# Designing an antibody against a Desulfuromonadales carrier domain

A tyrosine in a loop stands out at the antibody's modelled site on this target, a carrier domain-containing protein from Desulfuromonadales.

Target sequence: MDLIDEMKEILLKVGVEESVVKELSQYLPLAGHVLDSMAYTEFMVALEERYGIKLLDPEAAFIKSLSDIKKEILEKRS

Starting antibody Fv: VH: DVQLQESGPGLVKPSQSLSLTCSVTGYSITDDYQWSWIRQFPGNKLEWMGYIEDNGFTKFNPSLKSRFSITRDTSKNQFFLKLNSVTTEDTATYYCTRNIDGTAVLGFWGQGTSVTVSS VL: DIQLTQTTSSLSASLGDRVTISCRASQDILKFLNWYQQKPDGTVKLLIYYANKLHSGVPSRFTASGSGRDYSLAISNLEQEDIATYFCQQFSIYTLTFGGGTKLEIK

This is the structural model for those sequences.
């Protein structure tokens, strides 16, 4: 399964509507329109648990898209 | 050194279809990034038309309805715009673009190709 | 859709001047805004991304700022090569939109 598809499954689990997730570009910033601050934190924690990694400092994550997070996951798992 | 170059007819008659090609060199269109079509009308207004992403995902400007499609030929490293039933309002310079980041920051632009729709 | 308004459609300035170009969004775009330069021959270059970050290779005399709905691009020590039309563009939502452009001429 593609990492983007896996992360979209996790977006559903943290409460993002299915119609939003299905139409979500991997290059759209997540902050503001897709995730409020609480849902963003839940999403990042879920990713850390699923992939066994630590993601970047939340203070530096203001512009992240799914594509940005995918690249970070791939880098840290190698 | 990623380069994008648009090609296609410069003149199209009303009611016909407009077909444009973006030829990409220096990077595979399936490896990463969002590959977009942007047009500029007389009077400078820029309009985002849509994109195809590295994994084949597409999105279109809702204001254009379903008049057009964006497709690709990955063996030729090209992506295409087809616009149906054109009118003089489709007269524009058409650009293809690629983002430079994980978001829609359009750092690579083709040179643009001028298309006139007239009888 | 998010509208971007550049109220000044053209301006004229002298070599060495400082000019400021404004862009106002119809809603908060969270600094998800870029600036582009279009030369008279039609070539387009990215200048500024994420409201205030200078793109690689762009001279430091280009600066930008803004948040919420209000953004600006400033060009110091104007040079002949700065003759161009400047566009803002938002990427806060998937439907990308551009400002109407500000044409800079040097008299």
């Amino acid at each position: 399964m593609d990492l983007i598809d896996e992360m979209k499954e996790i977006l559903l689990k943290v409460g993002v509507e299915e119609s939003v997730v299905k139409e979500l570009s991997q290059y759209l910033p997540l902050a503001g329109h897709v995730l409020d601050s609480m849902a963003y934190t839940e999403f990042m924690v879920a990713l850390e648990e699923r992939y066994g990694i630590k993601l970047l400092d939340p203070e530096a994550a203001f512009i992240k898209s799914l594509s940005d997070i995918k690249k970070e996951i791939l880098e840290k798992r190698s | 050194d990623v380069q994008l170059q648009e090609s296609g007819p410069g003149l199209v008659k009303p009611s016909q279809s407009l077909s444009l090609t973006c030829s990409v060199t220096g990077y595979s269109i399936t490896d990463d990034y969002q590959w977009s079509w942007i047009r500029q009308f007389p009077g400078n207004k820029l309009e985002w038309m849509g994109y195809i992403e590295d994994n084949g995902f597409t999105k279109f400007n809702p204001s254009l309805k379903s008049r057009f499609s964006i497709t690709r030929d990955t063996s030729k490293n090209q992506f295409f715009l087809k616009l149906n039933s054109v009118t003089t309002e489709d007269t524009a310079t058409y650009y293809c673009t690629r983002n430079i980041d994980g978001t829609a920051v359009l750092g690579f632009w083709g040179q643009g190709t001028s298309v006139t729709v007239s009888s | 859709d998010i509208q971007l308004t550049q109220t000044t459609s053209s301006l004229s300035a002298s070599l060495g001047d400082r000019v400021t170009i404004s862009c106002r969004a119809s809603q908060d775009i969270l600094k998800f805004l870029n600036w582009y330069q279009q030369k008279p021959d039609g070539t387009v270059k990215l200048l500024i991304y994420y409201a205030n970050k200078l793109h690689s290779g762009v001279p430091s005399r280009f600066t930008a700022s803004g948040s919420g709905r209000d953004y600006s691009l400033a060009i110091s020590n104007l040079e002949q090569e700065d003759i161009a039309t400047y566009f803002c563009q938002q990427f806060s939502i998937y439907t990308l939109t551009f400002g109407g452009g500000t044409k800079l001429e040097i008299k």

All structures and binding changes here are computed, not measured. Numbering runs sequentially along each chain, and residues without a heavy-chain or light-chain label belong to the target.

That tyrosine, Y27, initially hydrogen-bonds with heavy-chain D32, heavy-chain D54 and the backbone of heavy-chain Y33. The light chain rests against P29, H33, F62 and I63. Each mutant is made from the current lead, at first the starting design.

## Mutant 1

Are light-chain I93->L and Y94->F tolerated without loss of predicted affinity? Yes, and it even improves greatly.

The isoleucine touches H33, whereas the leucine lies against V20, E23, L24 and L28. The tyrosine only grazes L28, while the phenylalanine rests on E23. Better nonpolar packing may explain the gain, though two heavy-chain links also appear: heavy-chain D101 forms a salt bridge with K71, and heavy-chain A104 pairs backbones with Y27. Both changes enter the current lead.

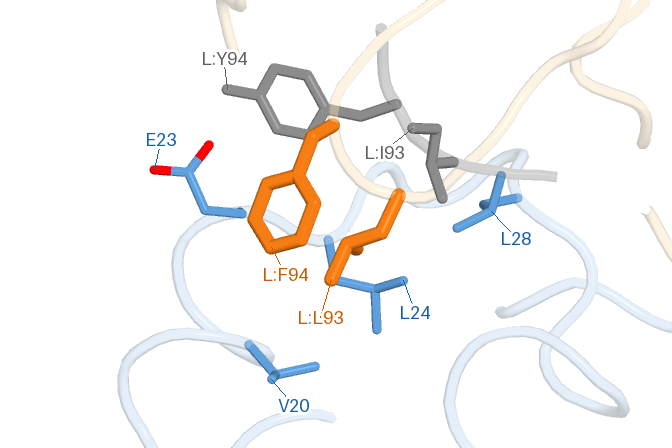
Light-chain I93->L and Y94->F near target V20, E23, L24 and L28, with the old binder overlaid on the new pose (old side chains gray, new orange, target blue). Each close-up shows one of several predicted models, with close polar atoms joined by dashes; the text goes by what most predictions agree on, which may be fewer bonds.

## Mutant 2

Are light-chain S92->I and L93->T bad news for predicted binding? Yes, very bad news.

The mutant cannot be placed reliably, so its contacts are unknown. Short, polar threonine may cover the V20 and L28 patch less well than leucine, but the bulkier isoleucine could also be responsible.

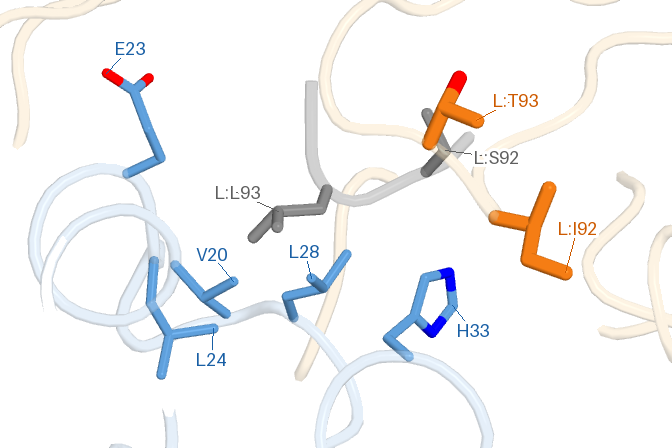
Light-chain S92->I and L93->T, overlaid on the earlier pose, near target V20, L24, L28 and H33.

## Mutant 3

Do heavy-chain D54->N and light-chain F94->H make a stronger or a weaker predicted binder than the current lead? A much weaker one.

Asparagine keeps the aspartate's hydrogen bonds to Q26 and Y27, but the more polar histidine loses phenylalanine's contact with E23, and the pose shifts. Either the lost packing or the lost charge could matter.

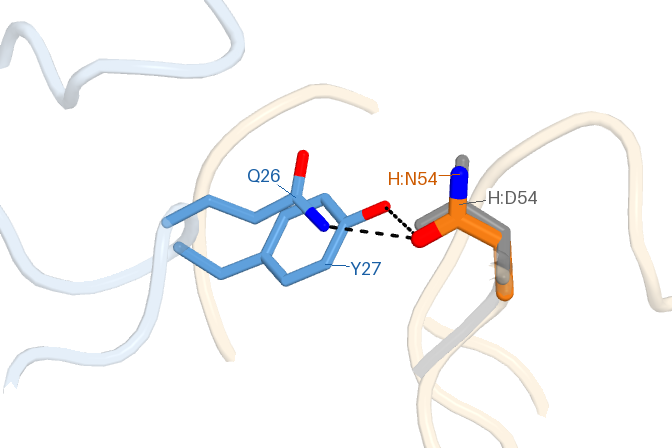
Heavy-chain D54->N beside target Q26 and Y27.

## Mutant 4

Is the mutant with heavy-chain K59->G and light-chain L30->K a poorer binder than the current lead? No, it is predicted to bind better.

Glycine gives up the lysine's salt bridge, hydrogen bond and packing with E23. The new light-chain lysine only brushes G32, where leucine packs. These losses do not explain the improvement. Both changes join the current lead.

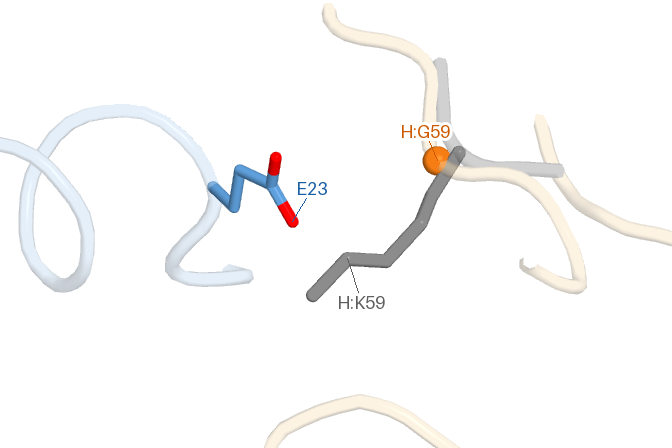
Heavy-chain K59->G beside target E23.

## Mutant 5

Can heavy-chain N99->G and D101->E be made without losing affinity? No, predicted affinity falls sharply.

Glycine loses a faint contact with Y27. Glutamate keeps aspartate's charge but not its salt bridge to K71, and heavy-chain D32 lets go of both Y27 and K71. The pair seems to disturb a shared polar network.

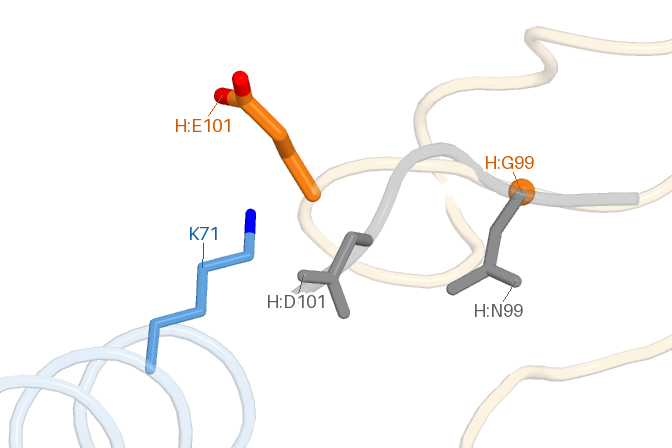
Heavy-chain N99->G and D101->E with target K71, the old binder overlaid on the new pose.

## Mutant 6

Do heavy-chain D101->E and A104->P spell trouble for binding? Yes, modelled binding is far weaker.

This time glutamate reaches K71, but it also approaches the like-charged D68. Proline, which has no amide hydrogen, loses alanine's backbone hydrogen bond with Y27. Repulsion and the missing bond are both plausible costs.

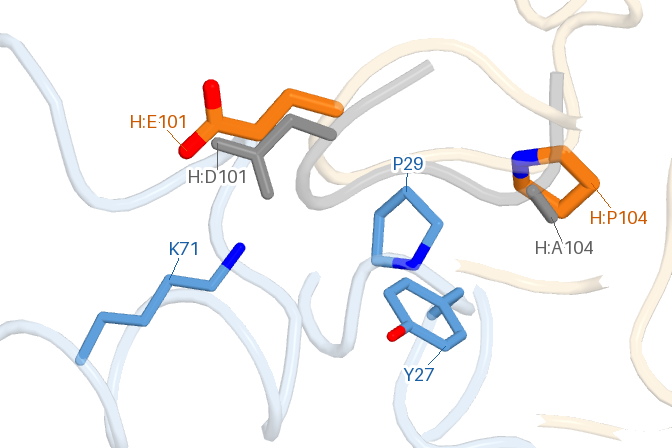
Heavy-chain D101->E and A104->P near target Y27, P29 and K71.

## Mutant 7

Which better describes the mutant with heavy-chain N99->G and A104->P, stronger or weaker? Far weaker, by prediction.

Proline now packs against Y27 and L28, yet the backbone bond is again absent. Glycine makes no lasting contact, and heavy-chain E53 loses its bond to Q26. The added packing apparently cannot compensate.

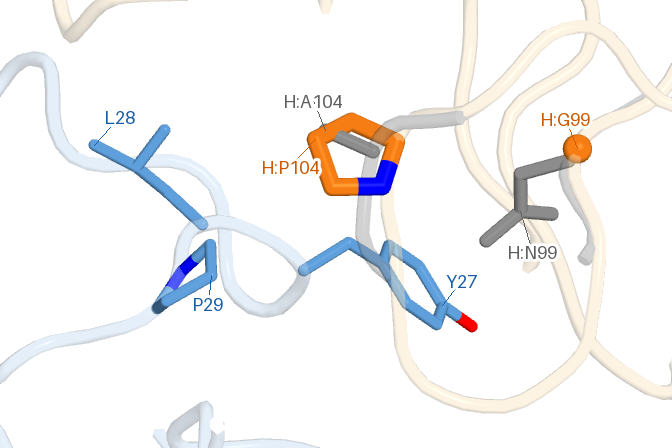
Heavy-chain N99->G and A104->P near target Y27, L28 and P29.

## Mutant 8

Do heavy-chain E53->W and light-chain F32->Y give a poorer binder? Yes, a far poorer one is predicted.

In the current lead, the glutamate hydrogen-bonds to S25 and Q26 and lies against Y27, while the phenylalanine covers P29, G32 and H33. Tryptophan may be too bulky for that polar spot, but no dependable pose emerges to confirm it.

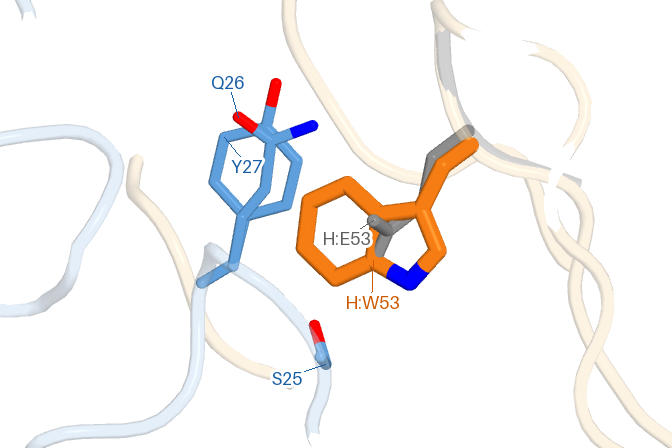
Heavy-chain E53->W, overlaid on the earlier pose, near target S25, Q26 and Y27.

## Mutant 9

Does the antibody tolerate heavy-chain G102->R and light-chain F94->S? No, much predicted affinity is lost.

Arginine lies against D68 but loses glycine's backbone bond to S65. Serine gives up the ring's packing on E23, and light-chain L93 leaves V20. Placing a positive charge near an acid is evidently not enough here.

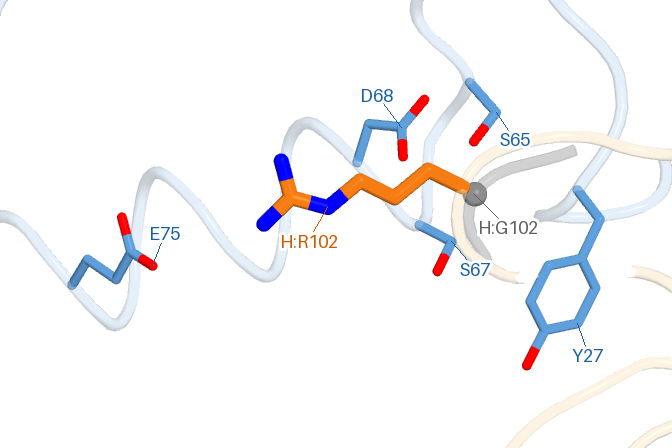
Heavy-chain G102->R near target S65, S67 and D68.

## Mutant 10

Is it bad news to combine heavy-chain E53->Y with light-chain K30->Y? Yes, computed binding drops steeply.

The pose is uncertain, leaving the new contacts unknown. Since the lysine scarcely meets G32, the likelier cause is replacing the hydrogen-bonding glutamate with a ring.

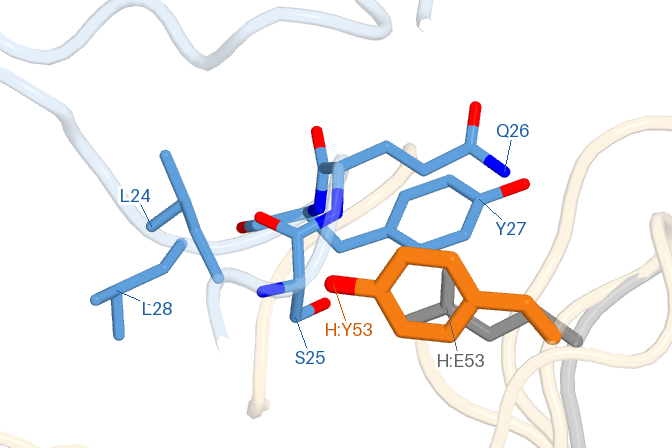
Heavy-chain E53->Y, overlaid on the earlier pose, near target S25, Q26 and Y27.

## Mutant 11

Is binding stronger or weaker with heavy-chain G102->H and light-chain S92->Y? It is expected to be much weaker.

Histidine keeps the backbone bond to S65 and adds packing on D68, but the salt bridge from heavy-chain D101 to K71 disappears. Tyrosine, like serine, hardly engages the target, while light-chain F32 loses H33 and light-chain F91 loses L28. The added bulk may displace useful neighbours.

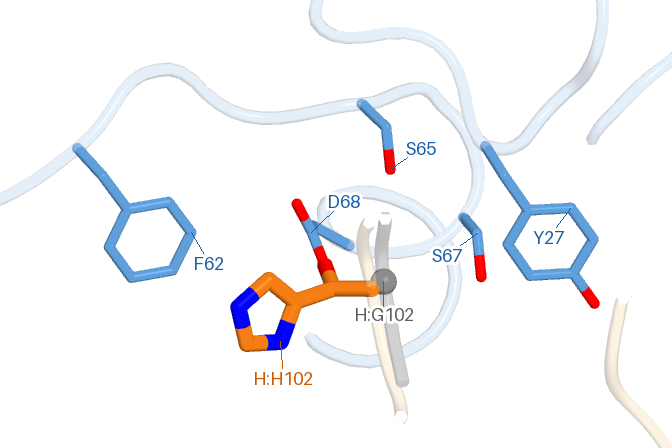
Heavy-chain G102->H near target S65, S67 and D68.

## Mutant 12

Is the antibody a poorer binder with heavy-chain Y33->I and light-chain F32->M? Yes, far poorer in the model.

Isoleucine preserves the backbone bond to Y27. Flexible methionine retains P29 and H33 but misses G32, which the flat ring covers. Three other heavy-chain hydrogen bonds, to Y27 and S65, vanish, suggesting that the disturbance spreads.

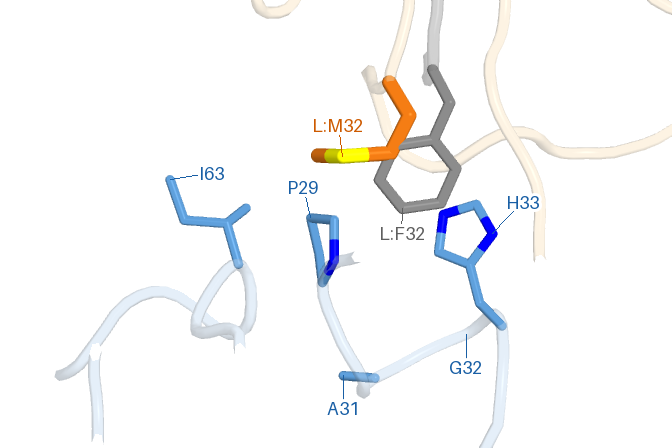
Light-chain F32->M near target P29, G32 and H33.

## Mutant 13

Does affinity survive heavy-chain D32->S and light-chain F91->Y intact? No, the predicted loss is large.

Short, neutral serine loses both the hydrogen bond to Y27 and the salt bridge to K71. Tyrosine keeps P29 but loses phenylalanine's packing on L28 and H33 and its backbone bond to H33. Either change could account for the drop.

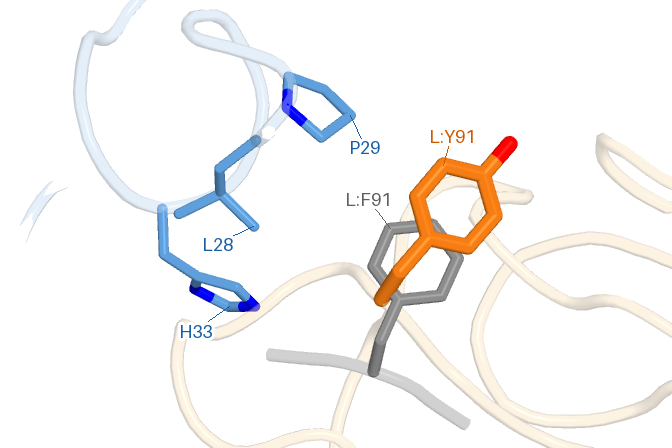
Light-chain F91->Y near target L28, P29 and H33.

## Mutant 14

Would heavy-chain E53->D with light-chain K53->R be bad news? Yes, predicted binding suffers badly.

Both changes preserve charge, yet no trustworthy pose results. The lysine only skims I63, so suspicion falls on aspartate, which may be too short to reach S25 and Q26 as glutamate does.

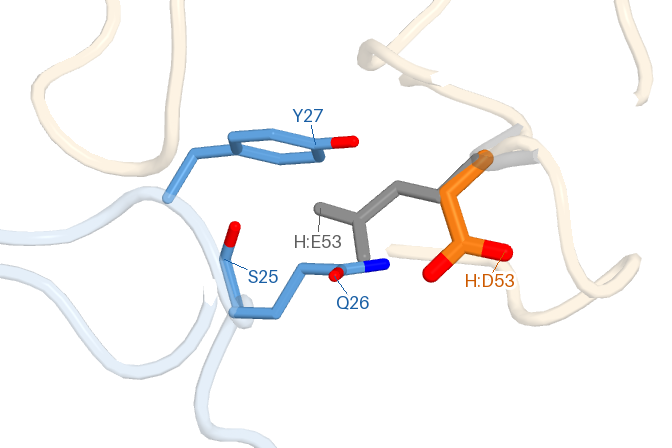
Heavy-chain E53->D, overlaid on the earlier pose, near target S25, Q26 and Y27.

## Mutant 15

Do heavy-chain N99->G and light-chain K30->L strengthen or weaken predicted binding? They weaken it greatly.

Leucine, like lysine, makes only glancing contact around G32. Glycine loses asparagine's slight touch on Y27, and heavy-chain E53 loses Q26. Every mutant carrying this glycine fares badly, so asparagine may help shape its loop, though the change is never tested alone.

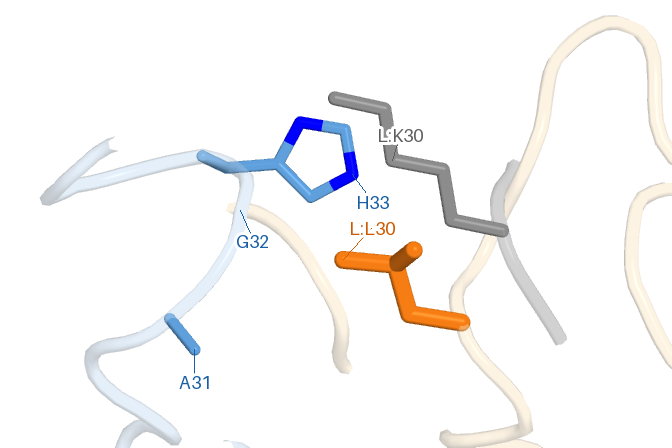
Light-chain K30->L near target A31, G32 and H33.

## Mutant 16

Does pairing heavy-chain G102->S with light-chain K30->R yield a poorer binder? Yes, the prediction is much poorer.

Serine keeps the S65 bond, packs against S67 and D68, and hydrogen-bonds to D68. Arginine stays as peripheral as lysine. However, heavy-chain D101 loses K71, and light-chain rings lose contacts with H33 and L28, which may outweigh the gains.

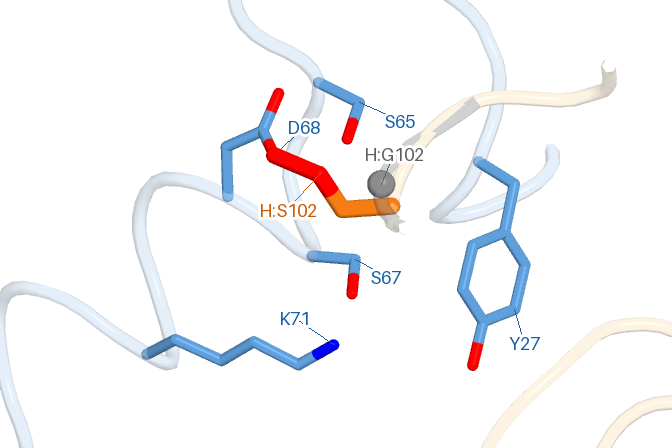
Heavy-chain G102->S near target S65, S67, D68 and K71.

## Mutant 17

Are heavy-chain F57->V and light-chain L93->M tolerated without loss of affinity? No, predicted affinity falls.

Methionine keeps leucine's contacts with V20 and L28 and adds E23 and L24. The small valine loses the ring's packing on E23 and L24, which is the likelier cost.

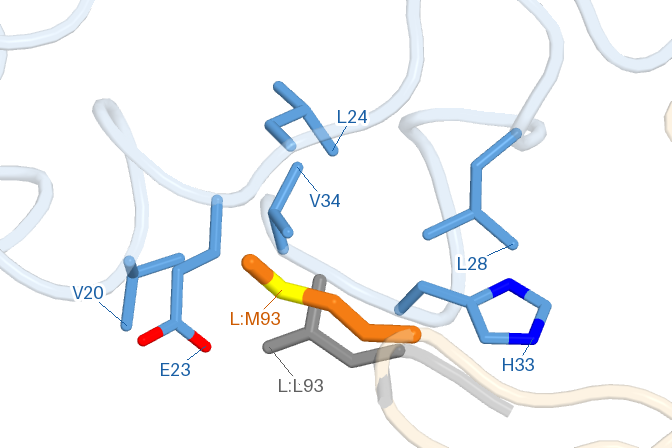
Light-chain L93->M near target V20, E23, L24 and L28.

## What this target wants

The best design is mutant 4, predicted to bind far better than the start, with a confidently modelled interface. It carries heavy-chain K59->G and light-chain L30->K, I93->L and Y94->F.

Final sequence: VH: DVQLQESGPGLVKPSQSLSLTCSVTGYSITDDYQWSWIRQFPGNKLEWMGYIEDNGFTGFNPSLKSRFSITRDTSKNQFFLKLNSVTTEDTATYYCTRNIDGTAVLGFWGQGTSVTVSS VL: DIQLTQTTSSLSASLGDRVTISCRASQDIKKFLNWYQQKPDGTVKLLIYYANKLHSGVPSRFTASGSGRDYSLAISNLEQEDIATYFCQQFSLFTLTFGGGTKLEIK

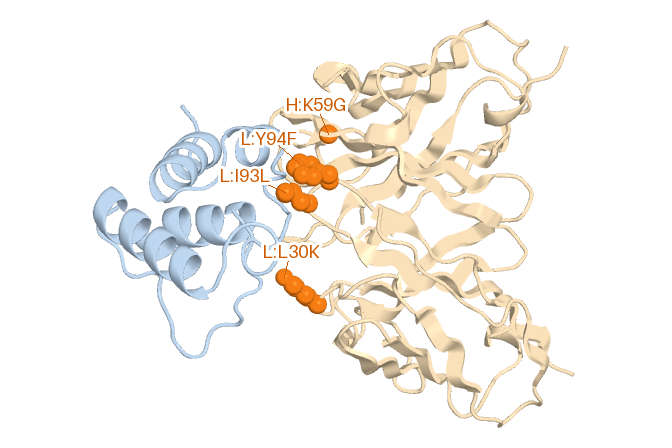
The final complex, with the target pale blue, the binder pale orange and side chains that differ from the start as orange spheres.

Because changes come in pairs, preferences at single positions are inferences. Around S25, Q26, Y27 and K71, the predictions favor acidic side chains of suitable length: heavy-chain D32, E53, D54 and D101. They also favor small residues that bond through their backbones, heavy-chain G102 and A104, with heavy-chain N99 retained nearby. A salt bridge to E23 appears dispensable.

Elsewhere they favor nonpolar packing: light-chain F32 and F91 over the target's P29 and H33, light-chain L93 on the target's V20 and L28, and the rings of heavy-chain F57 and light-chain F94 against the target's E23.

The predictions argue against shortening heavy-chain E53 or making it aromatic, enlarging heavy-chain G102, putting proline at heavy-chain 104, and trading the packing phenylalanines for smaller or more polar side chains.